How do you grip a protein surface where much of the helical face is alanine, glycine and other small residues? The target here, a carrier domain-containing protein from Actinomycetes, poses that problem, with a few larger hydrophobic side chains, some arginines and a proline-rich tail around the site. The binder is a 73-residue helical minibinder. All structures and binding effects described here are computational predictions, with no experimental measurements behind them.

Target sequence: MVSGNDPVPAGGRARMPRTEVERRIAAVWTDVLGVARIGLDDGFFALGGNSLQAVRVAARLAAQGLPATAGHLFNAPTVAELATELTASPEPDIPRLPRIPRTRP

Starting binder: QSDSMIYARFVLNAEFILQNIKDAEVAKERIREIAVEYGGMVKSERTRRDIREFKEDILDLVEERAAERAANQ

The predicted pose of the binder on its target:
Amino acid sequence: MVSGNDPVPAGGRARMPRTEVERRIAAVWTDVLGVARIGLDDGFFALGGNSLQAVRVAARLAAQGLPATAGHLFNAPTVAELATELTASPEPDIPRLPRIPRTRP
Amino acid sequence: QSDSMIYARFVLNAEFILQNIKDAEVAKERIREIAVEYGGMVKSERTRRDIREFKEDILDLVEERAAERAANQ
């Protein structure tokens, strides 16, 4: 009674990155978090990301011309949400009042 | 404001410094300064320790990025 929920469908069956921005985000998250096969609905902090790693991701994305900040990840923590934020408003915001976990939940 | 909000503001201001101050020594000094300021605002020793630990980590990141810039020039 296995209905295609093997490891690939659990992560790989999920909505996978398809746009260039989505793929870049997933690649950077993979590199920083050491987690493979990141889907569009995977949350950065749910995958075990912490505050420093969020800063690392934002710095890497900004270096690639995607002006992200850790504040973007705090407010838009999935790949899909972050891609939407960076595509709709590519200028970085000055961070103000997000709540940031030091470590994973 | 709560300790959690103070910590979050510290992280984001440290990130702003990392992203916008090219001189690594200037960036590190500014990060050290705000770590003291925000550490003085929090009530719990646990959050004060979290600020100090993040400060050390992001100071290392400042150095890492400076080395990457030098290697790419």

The binder starts out using helices 1 and 3. On helix 1, V11, L12, E15 and Q19 meet a patch that includes target S51, V55, A59, A70 and F74. On helix 3, F54, D57, L61 and R65 lie along the target helix running from S51 past A59, and binder E64 forms a salt bridge with target R56. Each mutant is built on, and compared with, the best design so far, which I call the working design.

The first mutant changes V to S at position 11, and the predicted effect is strongly negative. Binder V11, on helix 1, packs against target S51, whereas the serine version yields no reliable binding pose. Serine is smaller and more polar, so the likely cost is lost nonpolar packing. Having a polar neighbor on the target does not necessarily make a position suitable for a polar residue.

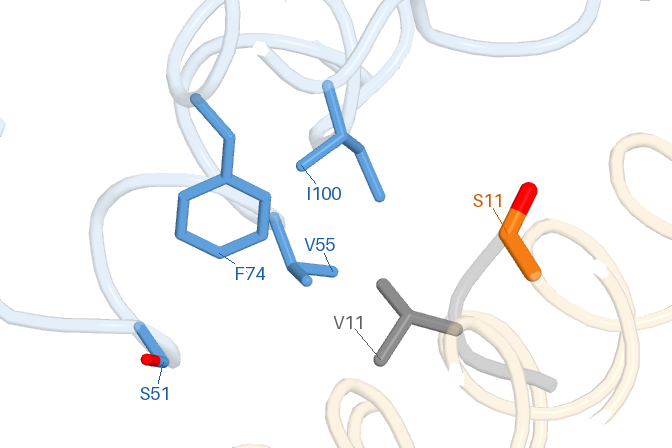
V to S at binder position 11 near target S51, V55, F74 and I100, with the old side chain gray, the new one orange and target residues blue. Dashes in these pictures mark polar contacts in a single prediction; only those that persist from model to model count as bonds in the text.

Changing L to F at position 12 is predicted to be very harmful. This helix 1 leucine rests against target A70, F74 and P95, and with phenylalanine the complex cannot be modelled with confidence. Both residues are hydrophobic, which points to shape: a rigid, flat ring may not fit where the branched leucine does.

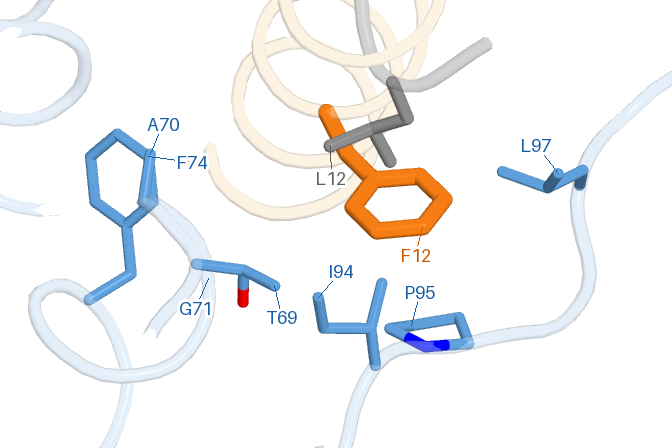
L to F at binder position 12, with target A70, G71, F74 and P95 among the neighbors.

On helix 3, F to I at position 54 underperforms badly in silico. The binder's ring spans target S51, L52 and V55, and no convincing pose emerges without it. Isoleucine keeps the hydrophobic character, but it is shorter and branches near the backbone, so it probably cannot cover the same surface.

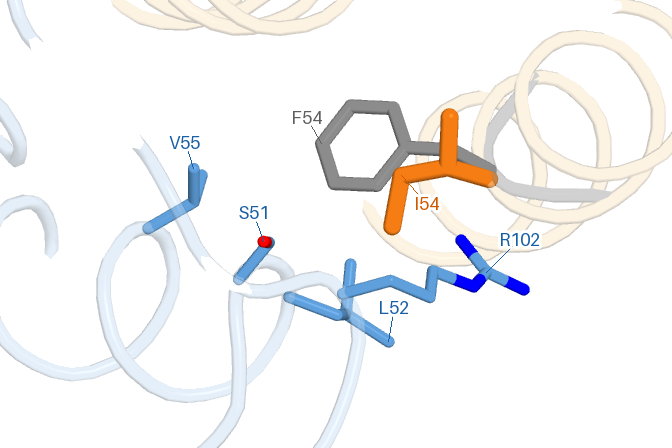
F to I at binder position 54, overlaid on the earlier pose beside target S51, L52 and V55.

The next mutant combines A to R at position 8 with L to Y at position 59, and the pair is expected to enhance affinity. On helix 1, A8 has no consistent target contact, while R8 reaches target F74. Arginine's long chain and flat guanidinium group both suit an aromatic neighbor. Position 59, on helix 3, makes no lasting contact as either residue. The binder also shifts, bringing its I58 against target L52. R8 is the more obvious explanation, but this mutant cannot separate the two substitutions. Both enter the working design.

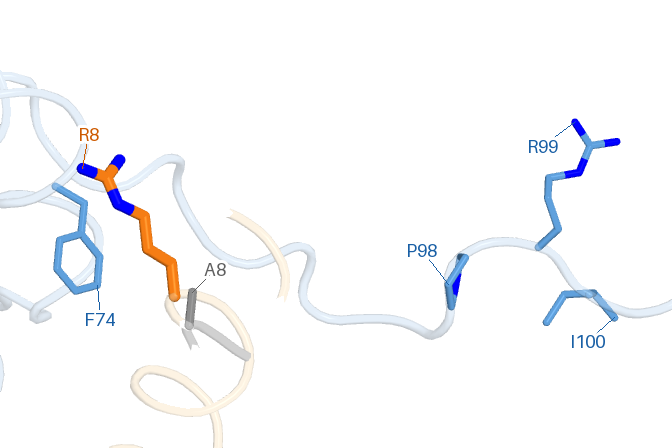
A to R at binder position 8, shown with target F74, P98, R99 and I100.

Substituting E to A at position 15 is expected to hurt considerably. Binder E15, on helix 1, lies against target V55, T69 and A70 and hydrogen-bonds to the A70 backbone. Alanine retains only the V55 contact, the pose moves, and binder Y7 comes away from target S51. The backbone bond is a plausible anchor, and a methyl group cannot supply it.

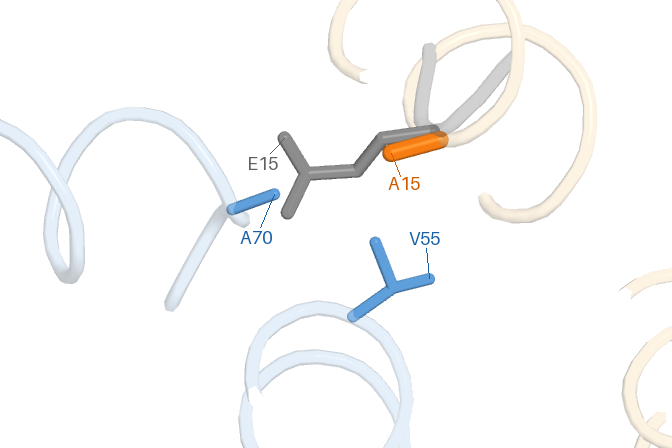
E to A at binder position 15 near target V55 and A70, with the old binder overlaid on the new pose.

For F to K at position 54, the predicted effect is strongly negative. The ring's packing on target S51, L52 and V55 gives way to a model with no dependable pose. Lysine does have a hydrocarbon stretch, but it is thin, flexible and tipped with a charge, presumably a poor cover for leucine and valine.

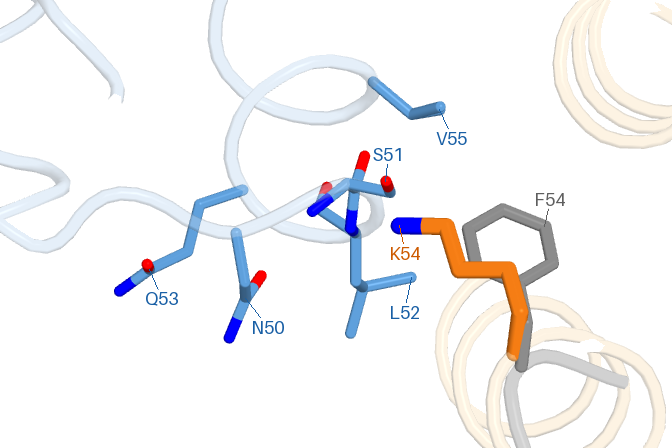
F to K at binder position 54, overlaid on the earlier pose near target S51, L52, Q53 and V55.

E to R at position 15 is predicted to be very harmful, and the binder no longer settles into a trustworthy pose. Glutamate can accept a hydrogen bond from the backbone NH of target A70, while arginine's side chain is a donor and considerably longer. Either the reversed chemistry or the added bulk could be responsible.

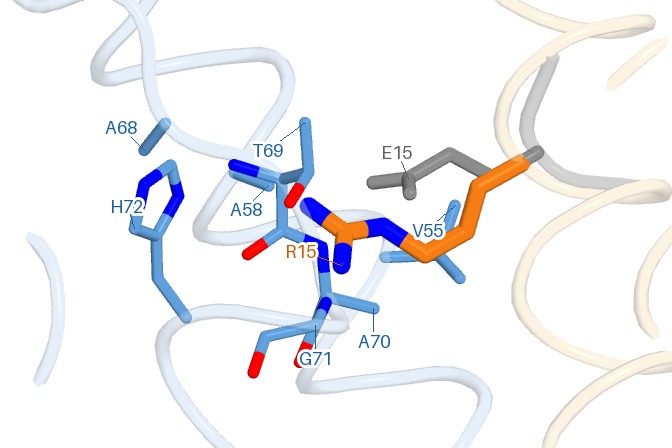
E to R at binder position 15, overlaid on the earlier pose near target V55, T69, A70 and G71.

With E to D at position 15, the mutant outperforms the working design in silico. Aspartate gives up the contact with target T69 but keeps V55, A70 and the backbone hydrogen bond. The pose adjusts, and binder Q19 gains a hydrogen bond to the backbone of target A68. My inference is that the same carboxylate on a shorter tether seats helix 1 more favorably against this loop. D15 is carried forward.

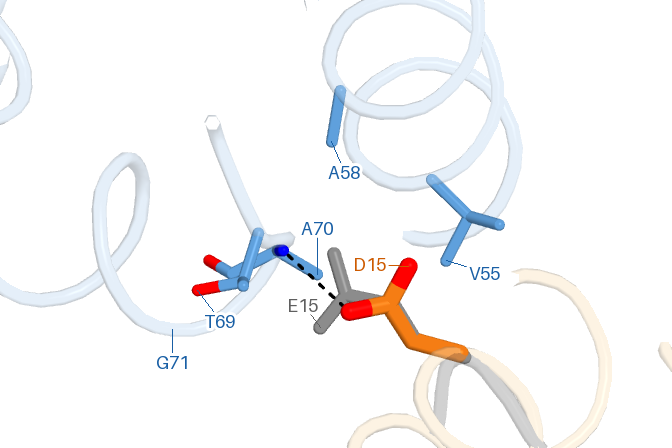
E to D at binder position 15 near target V55, T69 and A70, with the old binder overlaid on the new pose.

R to M at position 65 is predicted to be harmless, with no clear gain either. This helix 3 position packs against target A59 as either residue, suggesting that the contact needs only a nonpolar chain and no positive charge. The working design keeps R65.

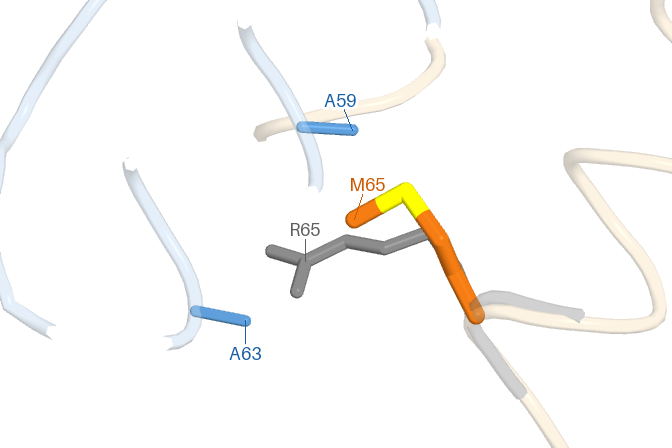
R to M at binder position 65, beside target A59 and A63.

Pairing Y to L at position 7 with Q to A at position 19 is expected to reduce affinity sharply. Both sit on helix 1, where Y7 only grazes target S51 and Q19 bonds to the backbone of target A68. The double mutant has no credible pose. Losing the glutamine amide is a tempting explanation, but the tyrosine may matter too, and neither substitution is tested alone.

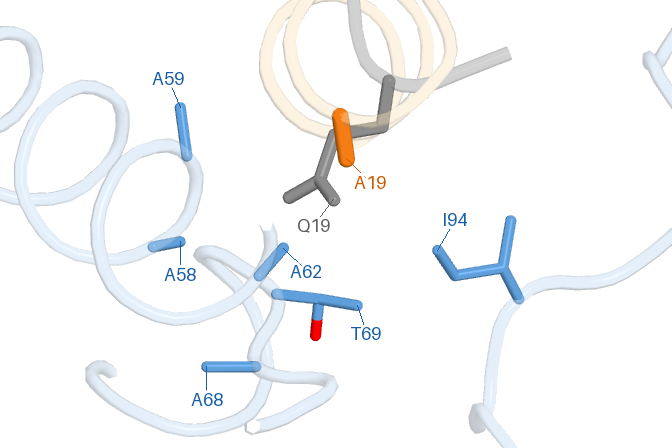
Q to A at binder position 19, overlaid on the earlier pose near target A59, A62 and A68.

When the substitution is F to E at position 54, the mutant underperforms by a wide margin in silico, and its placement on the target is uncertain. A carboxylate would be costly to strip of water against target L52 and V55. Since isoleucine, lysine and glutamate all fare poorly here, the common factor seems to be loss of the broad aromatic face.

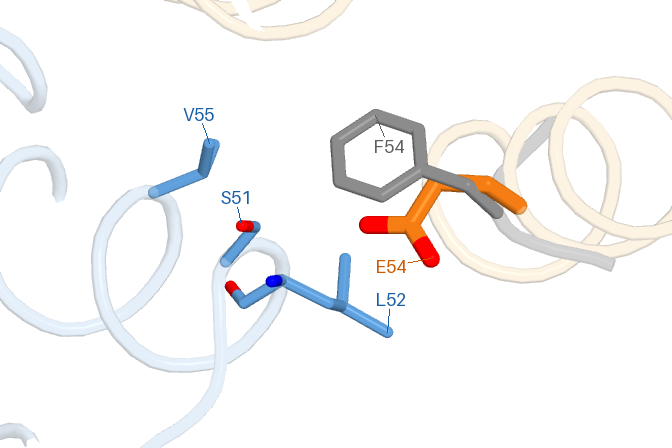
F to E at binder position 54, shown with target S51, L52 and V55.

Making R to M at position 8 together with D to E at position 15 is expected to hurt. M8 still packs on target F74, and E15 regains T69 while keeping the A70 backbone bond. However, the pose shifts and binder Q19 loses its bond to target A68. That mirrors the earlier comparison of glutamate with aspartate, so position 15 probably contributes, though the methionine's share is unknown.

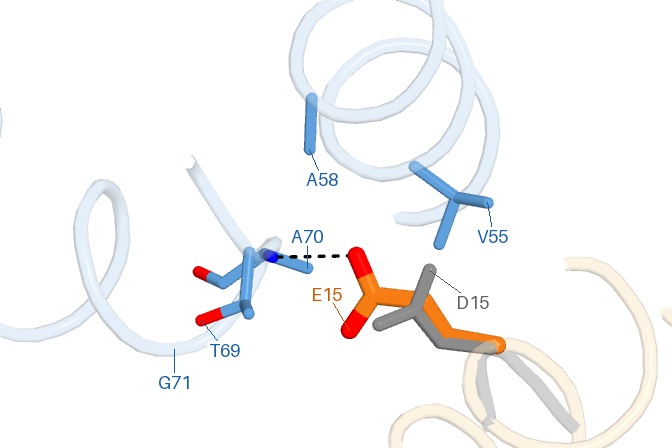
D to E at binder position 15 near target V55, T69 and A70, with the old binder overlaid on the new pose.

On its own, R to S at position 8 has a negative predicted effect. The arginine's packing on target F74 is replaced, in a shifted pose, by faint contact with target P98 and I100. This single substitution supports a role for R8 itself, probably because serine is too short to reach the aromatic ring.

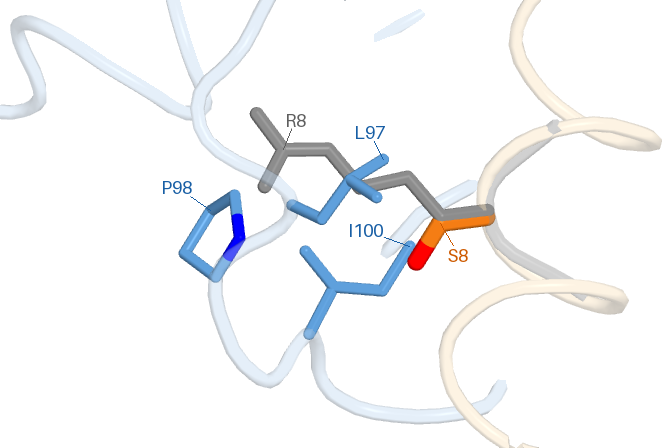
R to S at binder position 8 near target L97, P98 and I100, with the old binder overlaid on the new pose.

R to V at position 65 is predicted to be helpful. Arginine packs on target A59, whereas valine merely brushes it, so the contacts do not explain the gain. Removing the charge is unlikely to be the whole story, since methionine makes no clear difference. A compact side chain may simply sit more easily here. V65 joins the working design.

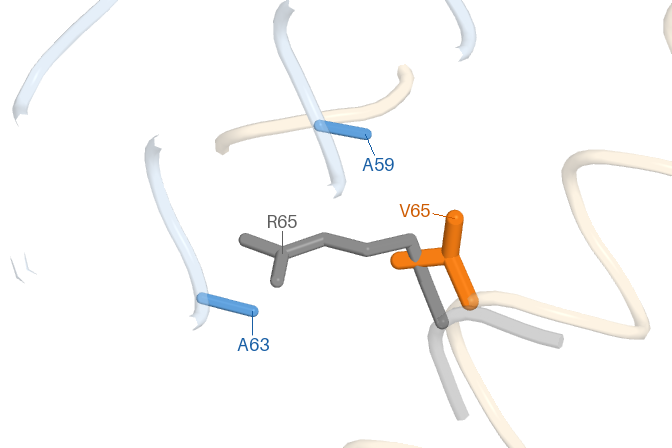
R to V at binder position 65, beside target A59 and A63.

Changing D to G at position 15 is expected to reduce affinity greatly. The packing and backbone bond at target A70 disappear, leaving only a slight touch on V55. As the binder moves, its Q19 comes to rest on target A59 and its R8 loses a hydrogen bond to target N75 that is present in the working design. As with alanine, removing the carboxylate seems to unseat the helix, and glycine's flexibility may add to the cost.

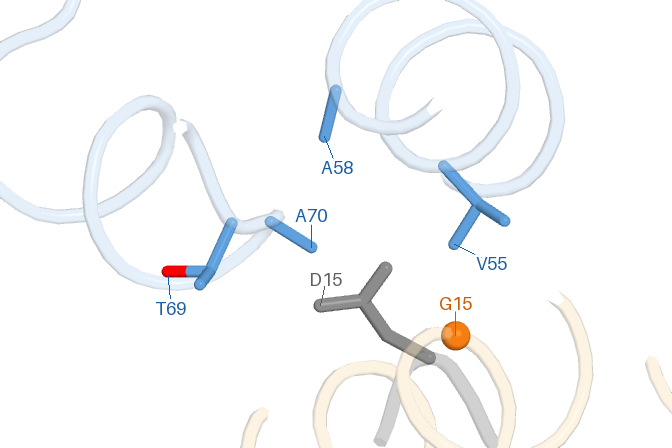
D to G at binder position 15, shown with target V55, A58, T69 and A70.

The mutant with I to L at position 58 underperforms severely in silico. Binder I58, on helix 3, packs on target L52, while leucine makes only marginal contact with L52 and V55. Binder E64 gains a salt bridge to target R60, but on helix 1, R8 loses its bond to target N75 and D15 its packing on target V55. Moving one methyl branch apparently disturbs the fit across both helices, and the new salt bridge does not compensate.

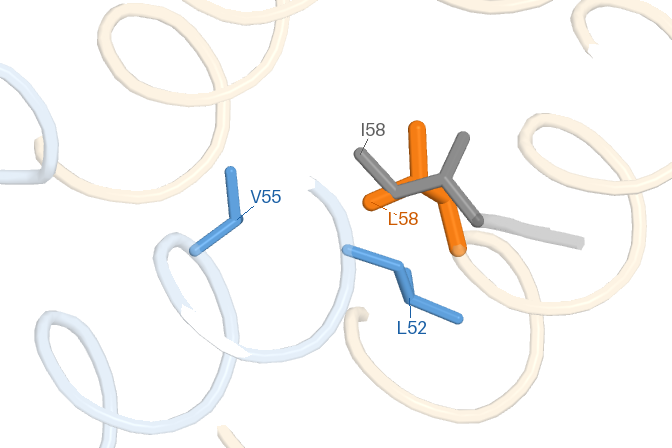
I to L at binder position 58, beside target L52 and V55.

The best design overall carries four substitutions: A to R at position 8, E to D at position 15, L to Y at position 59 and R to V at position 65. It far outperforms the starting binder in silico, and its interface is modelled with confidence.

Final binder: QSDSMIYRRFVLNADFILQNIKDAEVAKERIREIAVEYGGMVKSERTRRDIREFKEDIYDLVEEVAAERAANQ

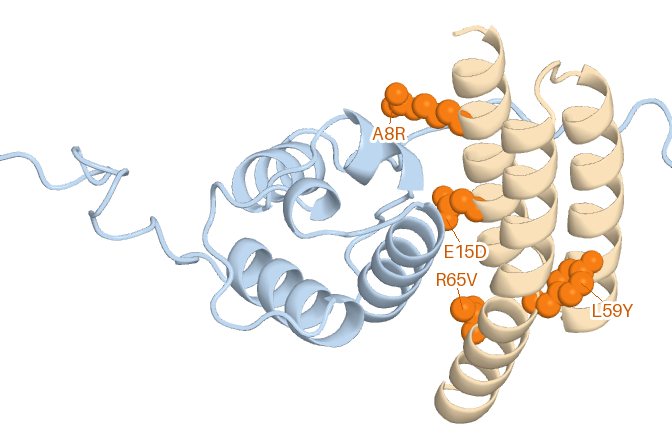
The whole final complex, with the target pale blue, the binder pale orange and the side chains that differ from the start as orange spheres.

For this target, the predictions favor closely fitted hydrophobic packing together with hydrogen bonds to exposed backbone. On binder helix 3, that means the aromatic F54 over target S51, L52 and V55, and the beta-branched I58 against L52. On helix 1, it means V11 against target S51 and F74, L12 against A70 and F74, and the long R8 packing on F74 while bonding to N75. Position 15 does best with a short acidic side chain at the target A70 backbone, accompanied by binder Q19 bonding to the A68 backbone, although Q19 is never tested alone. At position 65, valine is the best residue tried.

The final model also places binder D57 on target L52, L61 on V55 and R56, and E64 in a salt bridge with R56, while binder F16, I17 and I34 meet the target's tail around P95, P98 and I100. No mutant probes those positions directly. The predictions argue against serine at binder positions 8 or 11, charge at 54, and removing or reversing the acid at 15. They also warn against treating hydrophobic residues as interchangeable, since phenylalanine at 12, isoleucine at 54 and leucine at 58 are each expected to hurt badly.